# Mutating a nanobody against an aspartate dehydrogenase

The target was aspartate dehydrogenase from Eubacteriales, possibly a single domain of it.

Target sequence: MAIFCRHPKSVIVAKSNVIQFDQSGFPMRLETMECLICGKRYYAWNYIKKSELDELSTGKSVLCKWENVE

Starting nanobody, numbered sequentially: QVQLQESGGGSVQAGGSLRLSCVASGSVSSIKGEDWYRQAPGKQRELVAGIRIYGDIAYGDFVKGRFTISRDNAKNTVYLQMDSLKPEDTAVYYCAAVLPGYSYPGDYYWGHGTQVTVSS

Computed backbone of the complex, before any changes:
């Protein structure tokens, strides 16, 4: 079992509705990743398209929600 | 683990053009965006232009269409085409690579900067 996995290959397994912006104003979403090497799941902040942000903001949900990704 | 090297700076007369380049090496597959910043003496560092994965672009308000950011993914190079240069554009220009991670807002790696001088 690898105890030093750096997760070089990961996929998104869930997406939240939590958005924050980096220092230059680009949107990031909190997502659950799964490493394809070791199988561990972890949270990461990943960039999303600005157009995707516009779609989310029309929903106007304030509750933290998670949607699984196929 | 990411190294950035800027080039293309120099001196030019007002109204002229320069093209800055920033070549990334090392763990380049982890890079999710690149920014150009500038800092003039006595001023705070300010965003000039940014590009992110999926192609979203932002410019500082002062750019007003005069500069264009682009990326050549095959060369791991980001460019800043600077047209209609003004003396106010005189500054050290820095390239930065953005690597998001476990914590917000992620890691930034900075180049050494290249001097741009615009004389009237």
């Amino acid at each position: 079992m690898a105890i030093f996995c750096r997760h070089p290959k990961s996929v998104i397994v869930a997406k939240s509705n939590v958005i924050q912006f980096d220092q230059s104003g680009f949107p990031m979403r909190l997502e659950t990743m799964e490493c394809l090497i070791c199988g561990k799941r972890y949270y990461a902040w990943n960039y999303i398209k600005k157009s995707e942000l516009d779609e989310l903001s029309t929903g106007k949900s304030v509750l933290c929600k998670w949607e699984n990704v196929e | 683990q990411v190294q950035l090297q800027e080039s293309g700076g120099g001196s030019v007369q007002a109204g002229g053009s320069l093209r800055l380049s920033c070549v990334a090496s090392g763990s380049v597959s982890s890079i999710k965006g690149e920014d150009w910043y500038r800092q003039a003496p006595g001023k705070q560092r300010e965003l000039v232009a940014g590009i992110r994965i999926y192609g979203d672009i932002a410019y500082g308000d002062f750019v007003k269409g005069r500069f264009t950011i682009s990326r050549d993914n095959a060369k791991n190079t980001v460019y800043l085409q600077m047209d209609s240069l003004k003396p106010e554009d005189t500054a050290v220009y820095y390239c930065a690579a953005v690597l998001p991670g476990y914590s917000y807002p992620g890691d930034y790696y900075w180049g050494h900067g290249t001097q741009v001088t615009v004389s009237s």

All structures and binding outcomes here were computed, not measured.

## Trial 1

The binder received Lys32→Leu and Asp35→Ser in CDR1 and Ile53→Pro in CDR2. Lys32 had packed against target Tyr47, Ile53 had grazed it, and Asp35 had hydrogen-bonded to target Ser24. The mutations were expected to weaken binding, so the starting design remained the incumbent. Leu32 and Pro53 both met Tyr47, and Ser35 kept the hydrogen bond. New hydrogen bonds formed elsewhere, but binder residues 56, 100 and 102 lost packing, which perhaps outweighed them.

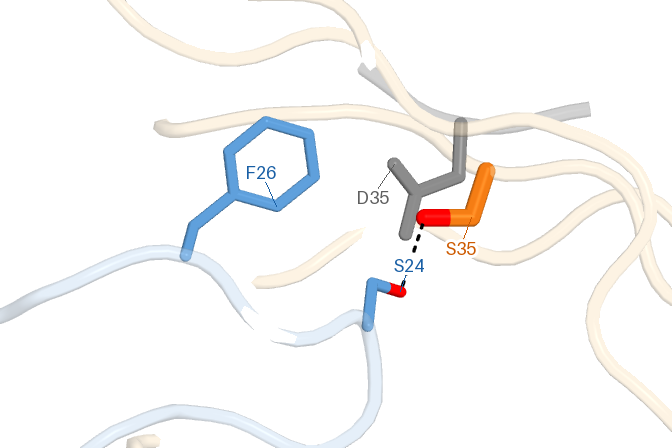
Asp35→Ser beside target Ser24 and Phe26, with the old side chain gray, the new one orange and target residues blue. Here and below, any dashes link polar atoms that lie close in one sampled model; the description keeps to bonds found in a majority of the models.

## Trial 2

Arg52→Met and Tyr54→Glu in CDR2 accompanied Tyr102→Ile in CDR3. Arg52 had formed a salt bridge with target Asp22, packed against Phe26 and Tyr47, and hydrogen-bonded to Tyr47. Tyr54 had touched target Lys49, and Tyr102 target His7 and Tyr42. The set greatly weakened predicted binding, and no reliable complex emerged. Uncharged methionine cannot pair with aspartate, one plausible cause.

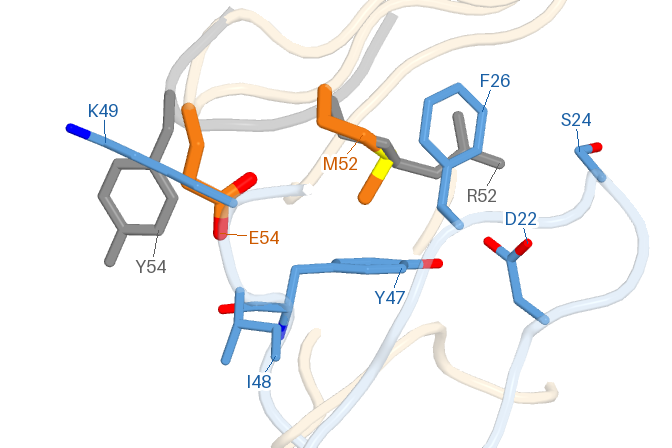
Arg52→Met and Tyr54→Glu, overlaid on the earlier pose, near target Asp22, Phe26, Tyr47 and Lys49.

## Trial 3

Asp35→Gly, Tyr54→Phe and Tyr102→Phe altered the binder residues touching target Ser24, Lys49, and His7 and Tyr42, respectively. Set against the incumbent, the variant was a far weaker predicted binder, with no dependable pose. Both aromatic rings survived, so suspicion fell on glycine, which has no side chain to bond with Ser24, although the lost hydroxyls could also have mattered.

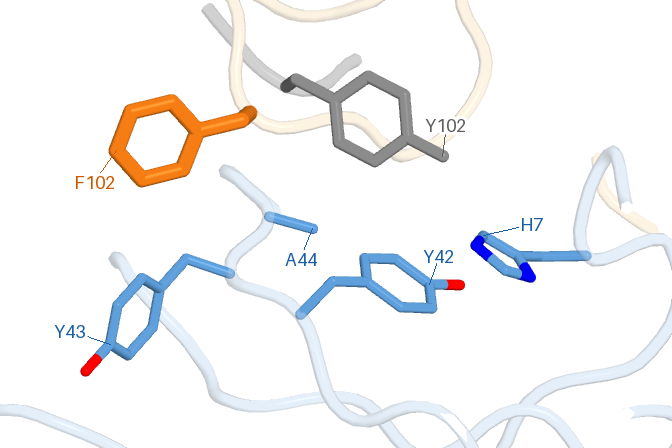
Tyr102→Phe near target His7, Tyr42 and Ala44.

## Trial 4

Asp35→Tyr and Tyr54→Met replaced the partners of target Ser24 and Lys49, while Ser103→Phe changed a CDR3 residue that had brushed target Trp45. With these made, the binder was predicted to grip far more loosely than the incumbent. Its placement was uncertain, but large rings at 35 and 103 may have crowded the interface.

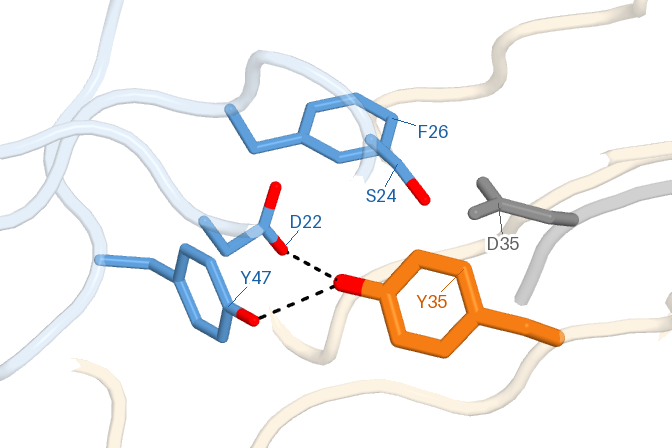
Asp35→Tyr near target Asp22, Ser24 and Phe26.

## Trial 5

Tyr54→Asn and Ala58→Lys in CDR2 came with Tyr104→Arg in CDR3. Tyr54 had touched target Lys49, and Ala58 target Phe26. Tyr104 had packed against target Gln20, Phe21, Met28 and Trp45 and hydrogen-bonded to the Phe21 backbone. The mutations likely made a tighter binder, which became the incumbent.

Asn54 packed against target Tyr47 and Ile48, bonded to the Ile48 backbone, and used its own backbone to bond with Lys49. Lys58 kept Phe26 and reached the Ser24 backbone. Arg104 only skimmed Trp45, but binder Pro105 now met Met28 and binder Tyr108 bonded to Ser24. The new hydrogen bonds may have compensated for the lost aromatic packing.

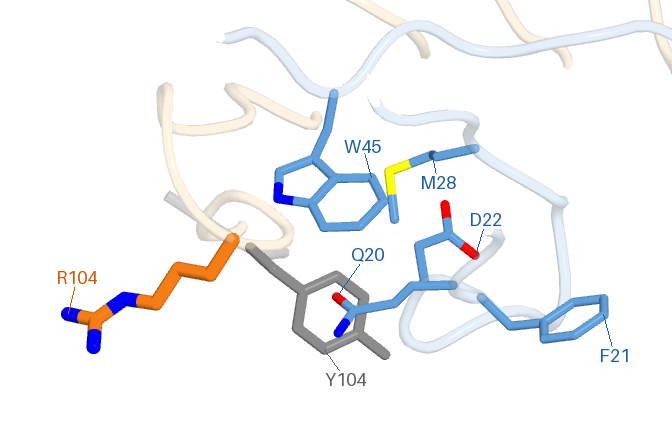
Tyr104→Arg near target Gln20, Phe21, Met28 and Trp45.

## Trial 6

Gly50→Glu, Asp56→Glu and Ile57→Ala all lay in CDR2. Gly50 and Ile57 had grazed target Phe26, while Asp56 had packed against Phe26 and Lys49 and bonded to the Lys50 backbone. The combination was expected to weaken binding severely and gave no trustworthy pose. There may have been no room for a long, charged side chain at 50.

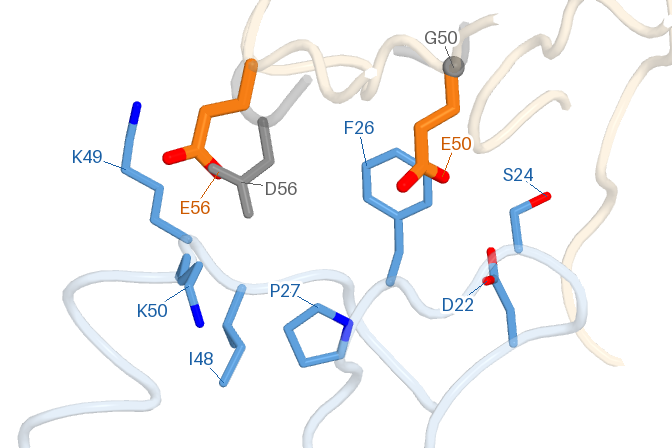
Gly50→Glu and Asp56→Glu, overlaid on the earlier pose, near target Phe26, Lys49 and Lys50.

## Trial 7

Gly50→Lys and Arg52→Tyr changed the glycine beside target Phe26 and the arginine paired with target Asp22. Pro105→Ala changed a CDR3 residue resting on target Met28. Together they sharply weakened predicted binding, leaving the complex unresolved. The variant combined two earlier suspects, bulk at 50 and loss of the charge at 52.

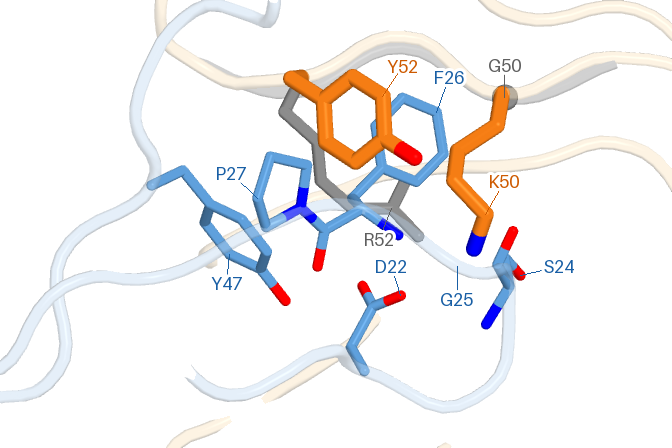
Gly50→Lys and Arg52→Tyr, overlaid on the earlier pose, near target Asp22, Phe26 and Tyr47.

## Trial 8

Asn54→His, Asp56→Glu and Lys58→Arg altered CDR2 residues contacting target Tyr47 to Lys49, target Phe26, Lys49 and Lys50, and target Ser24 and Phe26, respectively. The variant was predicted to be about equivalent to the incumbent, which was retained. His54 bonded to the Tyr47 backbone, Glu56 kept only Phe26, and Arg58 preserved lysine's contacts while adding Gly25. Gains and losses apparently balanced, suggesting that Glu56 alone did not explain trial 6.

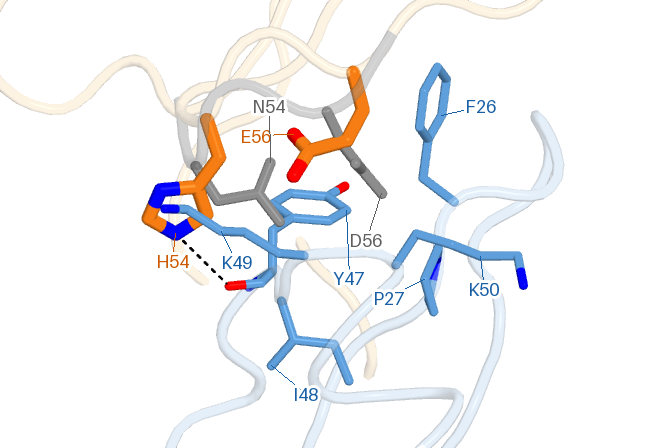
Asn54→His and Asp56→Glu near target Phe26, Tyr47, Ile48 and Lys49.

## Trial 9

Lys58→Val, Tyr102→Asp and Ser103→Leu came next. Lys58 had contacted target Ser24 and Phe26, Tyr102 had packed against target Tyr42 and Ala44, and the Ser103 backbone had bonded to target Trp45. Once mutated, the binder was expected to hold the target more loosely than the incumbent did. Val58 kept only Phe26, while Asp102 and Leu103 scarcely reached Trp45. Lost hydrogen bonds and ring packing probably contributed.

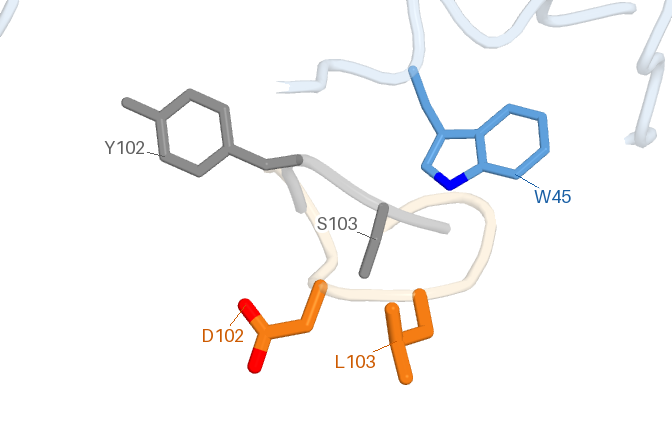
Tyr102→Asp and Ser103→Leu near target Trp45, with the old binder overlaid on the new pose.

## Trial 10

Asn54→Asp and Tyr102→Gly changed the partners of target Tyr47 to Lys49 and of target Tyr42 and Ala44. Tyr108→Glu changed a CDR3 residue touching target Gln23 and bonding to Ser24. These likely made a looser binder than the incumbent. Asp54 retained only its backbone bond to Lys49, and neither Gly102 nor Glu108 made lasting contact. Aspartate lacks asparagine's amide donor, which could explain the missing bond to the Ile48 backbone.

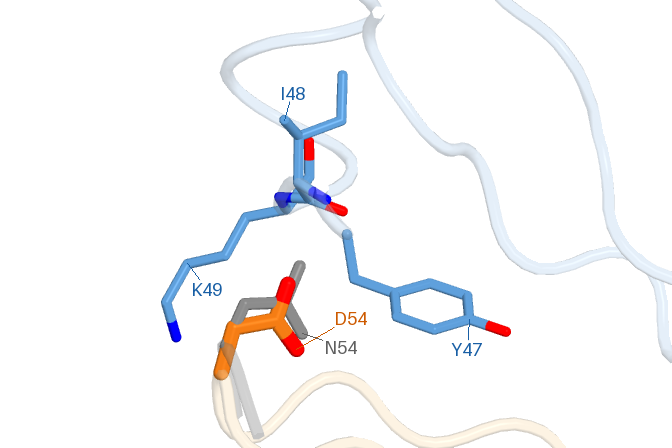
Asn54→Asp near target Tyr47, Ile48 and Lys49.

## Trial 11

Asp35→Pro, Asp56→Tyr and Tyr102→Lys replaced binder residues touching target Ser24, target Phe26, Lys49 and Lys50, and target Tyr42 and Ala44, respectively. They were expected to weaken binding greatly, and no credible pose was found. Proline's side chain cannot bond to Ser24, and tyrosine removed a negative charge beside the target lysines, though neither effect was isolated.

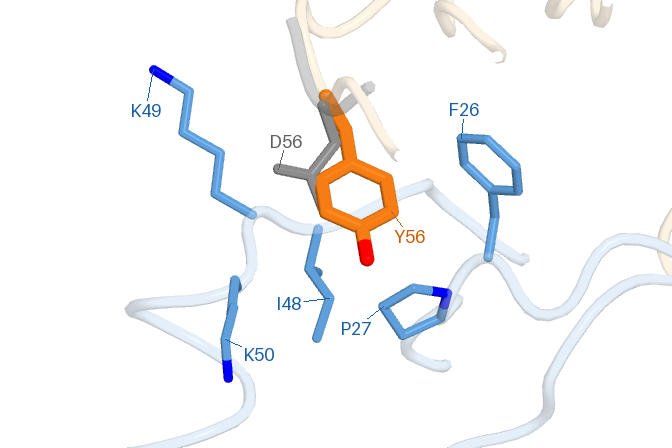
Asp56→Tyr near target Phe26, Lys49 and Lys50.

## Trial 12

Asn54→His and Asp56→Phe revisited the CDR2 residues flanking target Lys49, and Val98→Leu enlarged a CDR3 residue grazing target Tyr47. The set weakened predicted binding. His54 packed against Ile48 and Lys49, Phe56 against Phe26, Pro27 and Lys50, and Leu98 against Tyr47. However, positions 54, 56 and 58 all lost their hydrogen bonds, and the added nonpolar contact seemed a poor substitute.

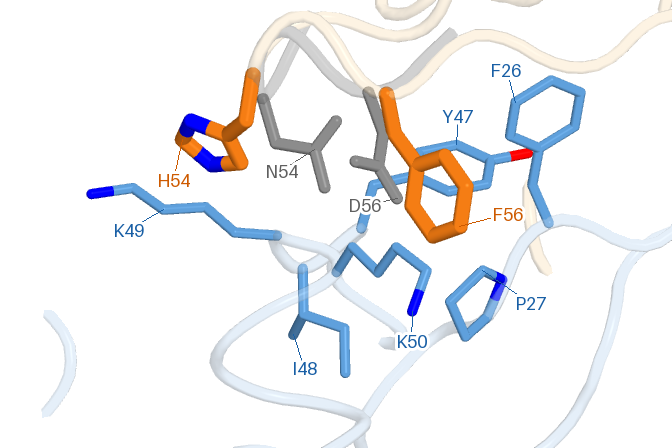
Asn54→His and Asp56→Phe near target Phe26, Pro27, Ile48, Lys49 and Lys50.

## Trial 13

Gly50→Arg, Tyr102→Ile and Arg104→Ile altered binder residues beside target Phe26, Tyr42 and Ala44, and Trp45, respectively. Compared with the incumbent, this was a much weaker predicted binder, without a convincing pose. Long side chains of either charge at 50 had now accompanied the same result, consistent with a lack of space.

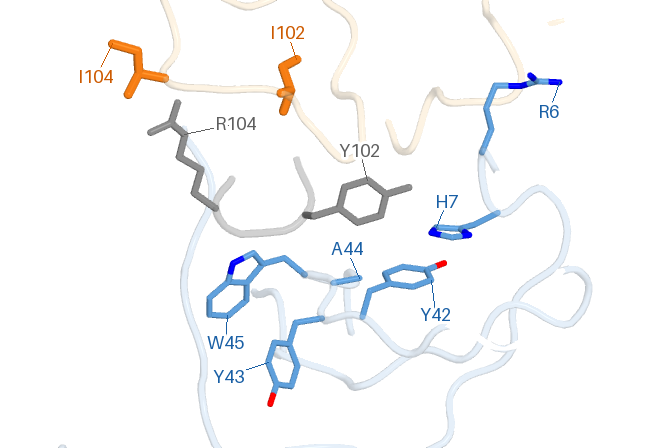
Tyr102→Ile and Arg104→Ile, overlaid on the earlier pose, near target Tyr42, Ala44 and Trp45.

## Trial 14

Asp35→Ser in CDR1 joined Gly106→Tyr and Tyr108→Glu in CDR3. Asp35 had bonded to target Ser24, Gly106 had made no lasting contact, and Tyr108 had engaged target Gln23 and Ser24. With these made, the binder was predicted to grip more tightly, and it became the incumbent.

Ser35 kept the Ser24 bond, and Glu108 touched only Gln23. Tyr106 packed against target Asp22 and Met28 and bonded to the Gln23 backbone. Binder Lys32 and Arg52 gained bonds to the Trp45 backbone and Ser24, respectively, while Lys58 lost its Ser24 bond. Because Ser35 and Glu108 had each appeared in weaker variants, the new tyrosine was the likeliest contributor, though it was not tested alone.

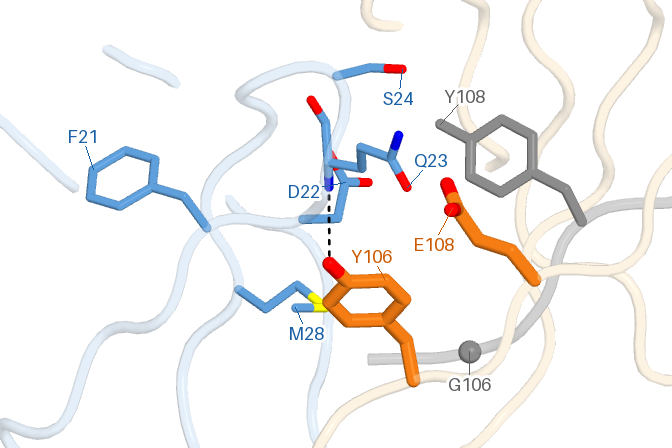
Gly106→Tyr and Tyr108→Glu near target Asp22, Gln23, Ser24 and Met28.

## Trial 15

The mutations were Asn54→Asp, Ile57→Leu and Tyr106→Leu. Asn54 had contacted target Tyr47 and Lys49, Ile57 had brushed Phe26, and Tyr106 had engaged Asp22, Gln23 and Met28. They likely made a far looser binder than the incumbent. Leu57 behaved like isoleucine, but Asp54 lost Tyr47 and Leu106 kept only Met28. Binder Asp56 also lost a salt bridge with Lys49. Leucine apparently could not supply tyrosine's combination of reach and polarity.

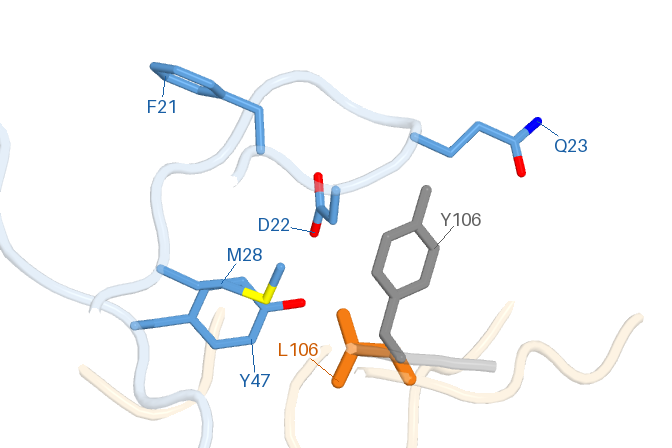
Tyr106→Leu near target Asp22, Gln23 and Met28.

## Trial 16

Ser35→Asp restored the original partner of target Ser24, while Tyr106→Pro and Glu108→Trp replaced the CDR3 residues around target Gln23. The set was expected to weaken binding greatly and yielded no reliable complex. Earlier incumbents had tolerated Asp35, so losing Tyr106, stiffening the loop or adding bulk at 108 seemed likelier causes.

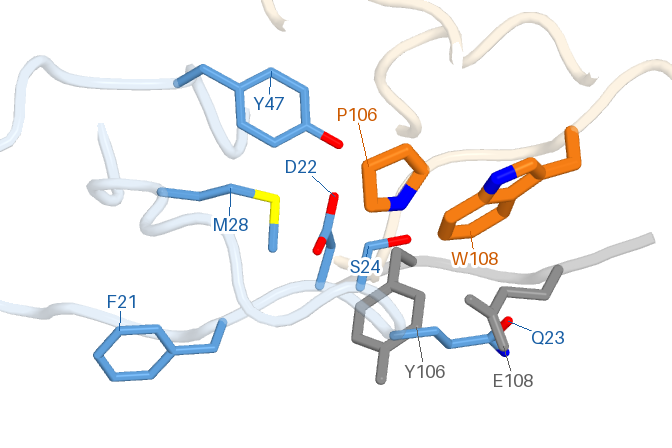
Tyr106→Pro and Glu108→Trp, near target Asp22, Gln23, Ser24 and Met28.

## What the target favors

The best design came from trial 14 and carried Asp35→Ser, Tyr54→Asn, Ala58→Lys, Tyr104→Arg, Gly106→Tyr and Tyr108→Glu. It was predicted to bind far better than the start, with moderate confidence in the interface.

Final sequence: QVQLQESGGGSVQAGGSLRLSCVASGSVSSIKGESWYRQAPGKQRELVAGIRINGDIKYGDFVKGRFTISRDNAKNTVYLQMDSLKPEDTAVYYCAAVLPGYSRPYDEYWGHGTQVTVSS

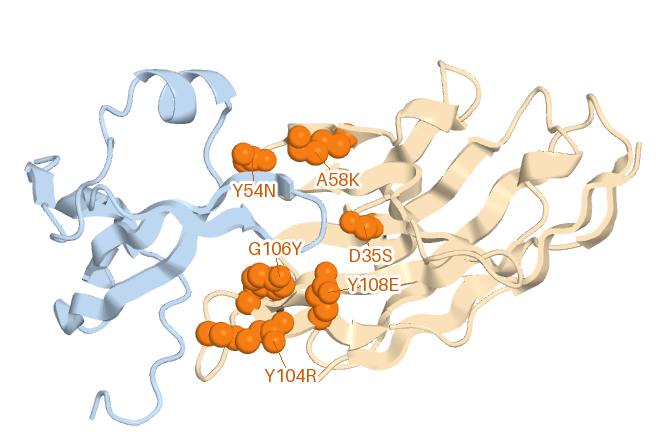
The final complex, with the target pale blue, the binder pale orange and the mutated side chains as orange spheres.

Because mutations came in groups, preferences at single positions remained inferences. The predictions favored a binder centered on target Asp22 to Phe26 and Trp45 to Lys49. Binder Arg52 paired with Asp22 and lay against Phe26 and Tyr47, while a small hydrogen-bonding residue at 35 joined framework Tyr37 in holding Ser24. Asparagine at 54 and an acid at 56 suited the Lys49 loop, a long basic residue at 58 covered Phe26, and Lys32 engaged Trp45 and Tyr47. In CDR3, Pro105 met Gln20 and Trp45, and Tyr106 offered both packing and polarity to Asp22, Gln23 and Met28.

The predictions argued against long side chains at 50, replacing Arg52 or Tyr106, glycine, proline or tyrosine at 35, acids at 54 and aromatics at 56. Tyr102 also seemed worth keeping, since every variant lacking it was predicted to be weaker, although the final contacts did not explain why.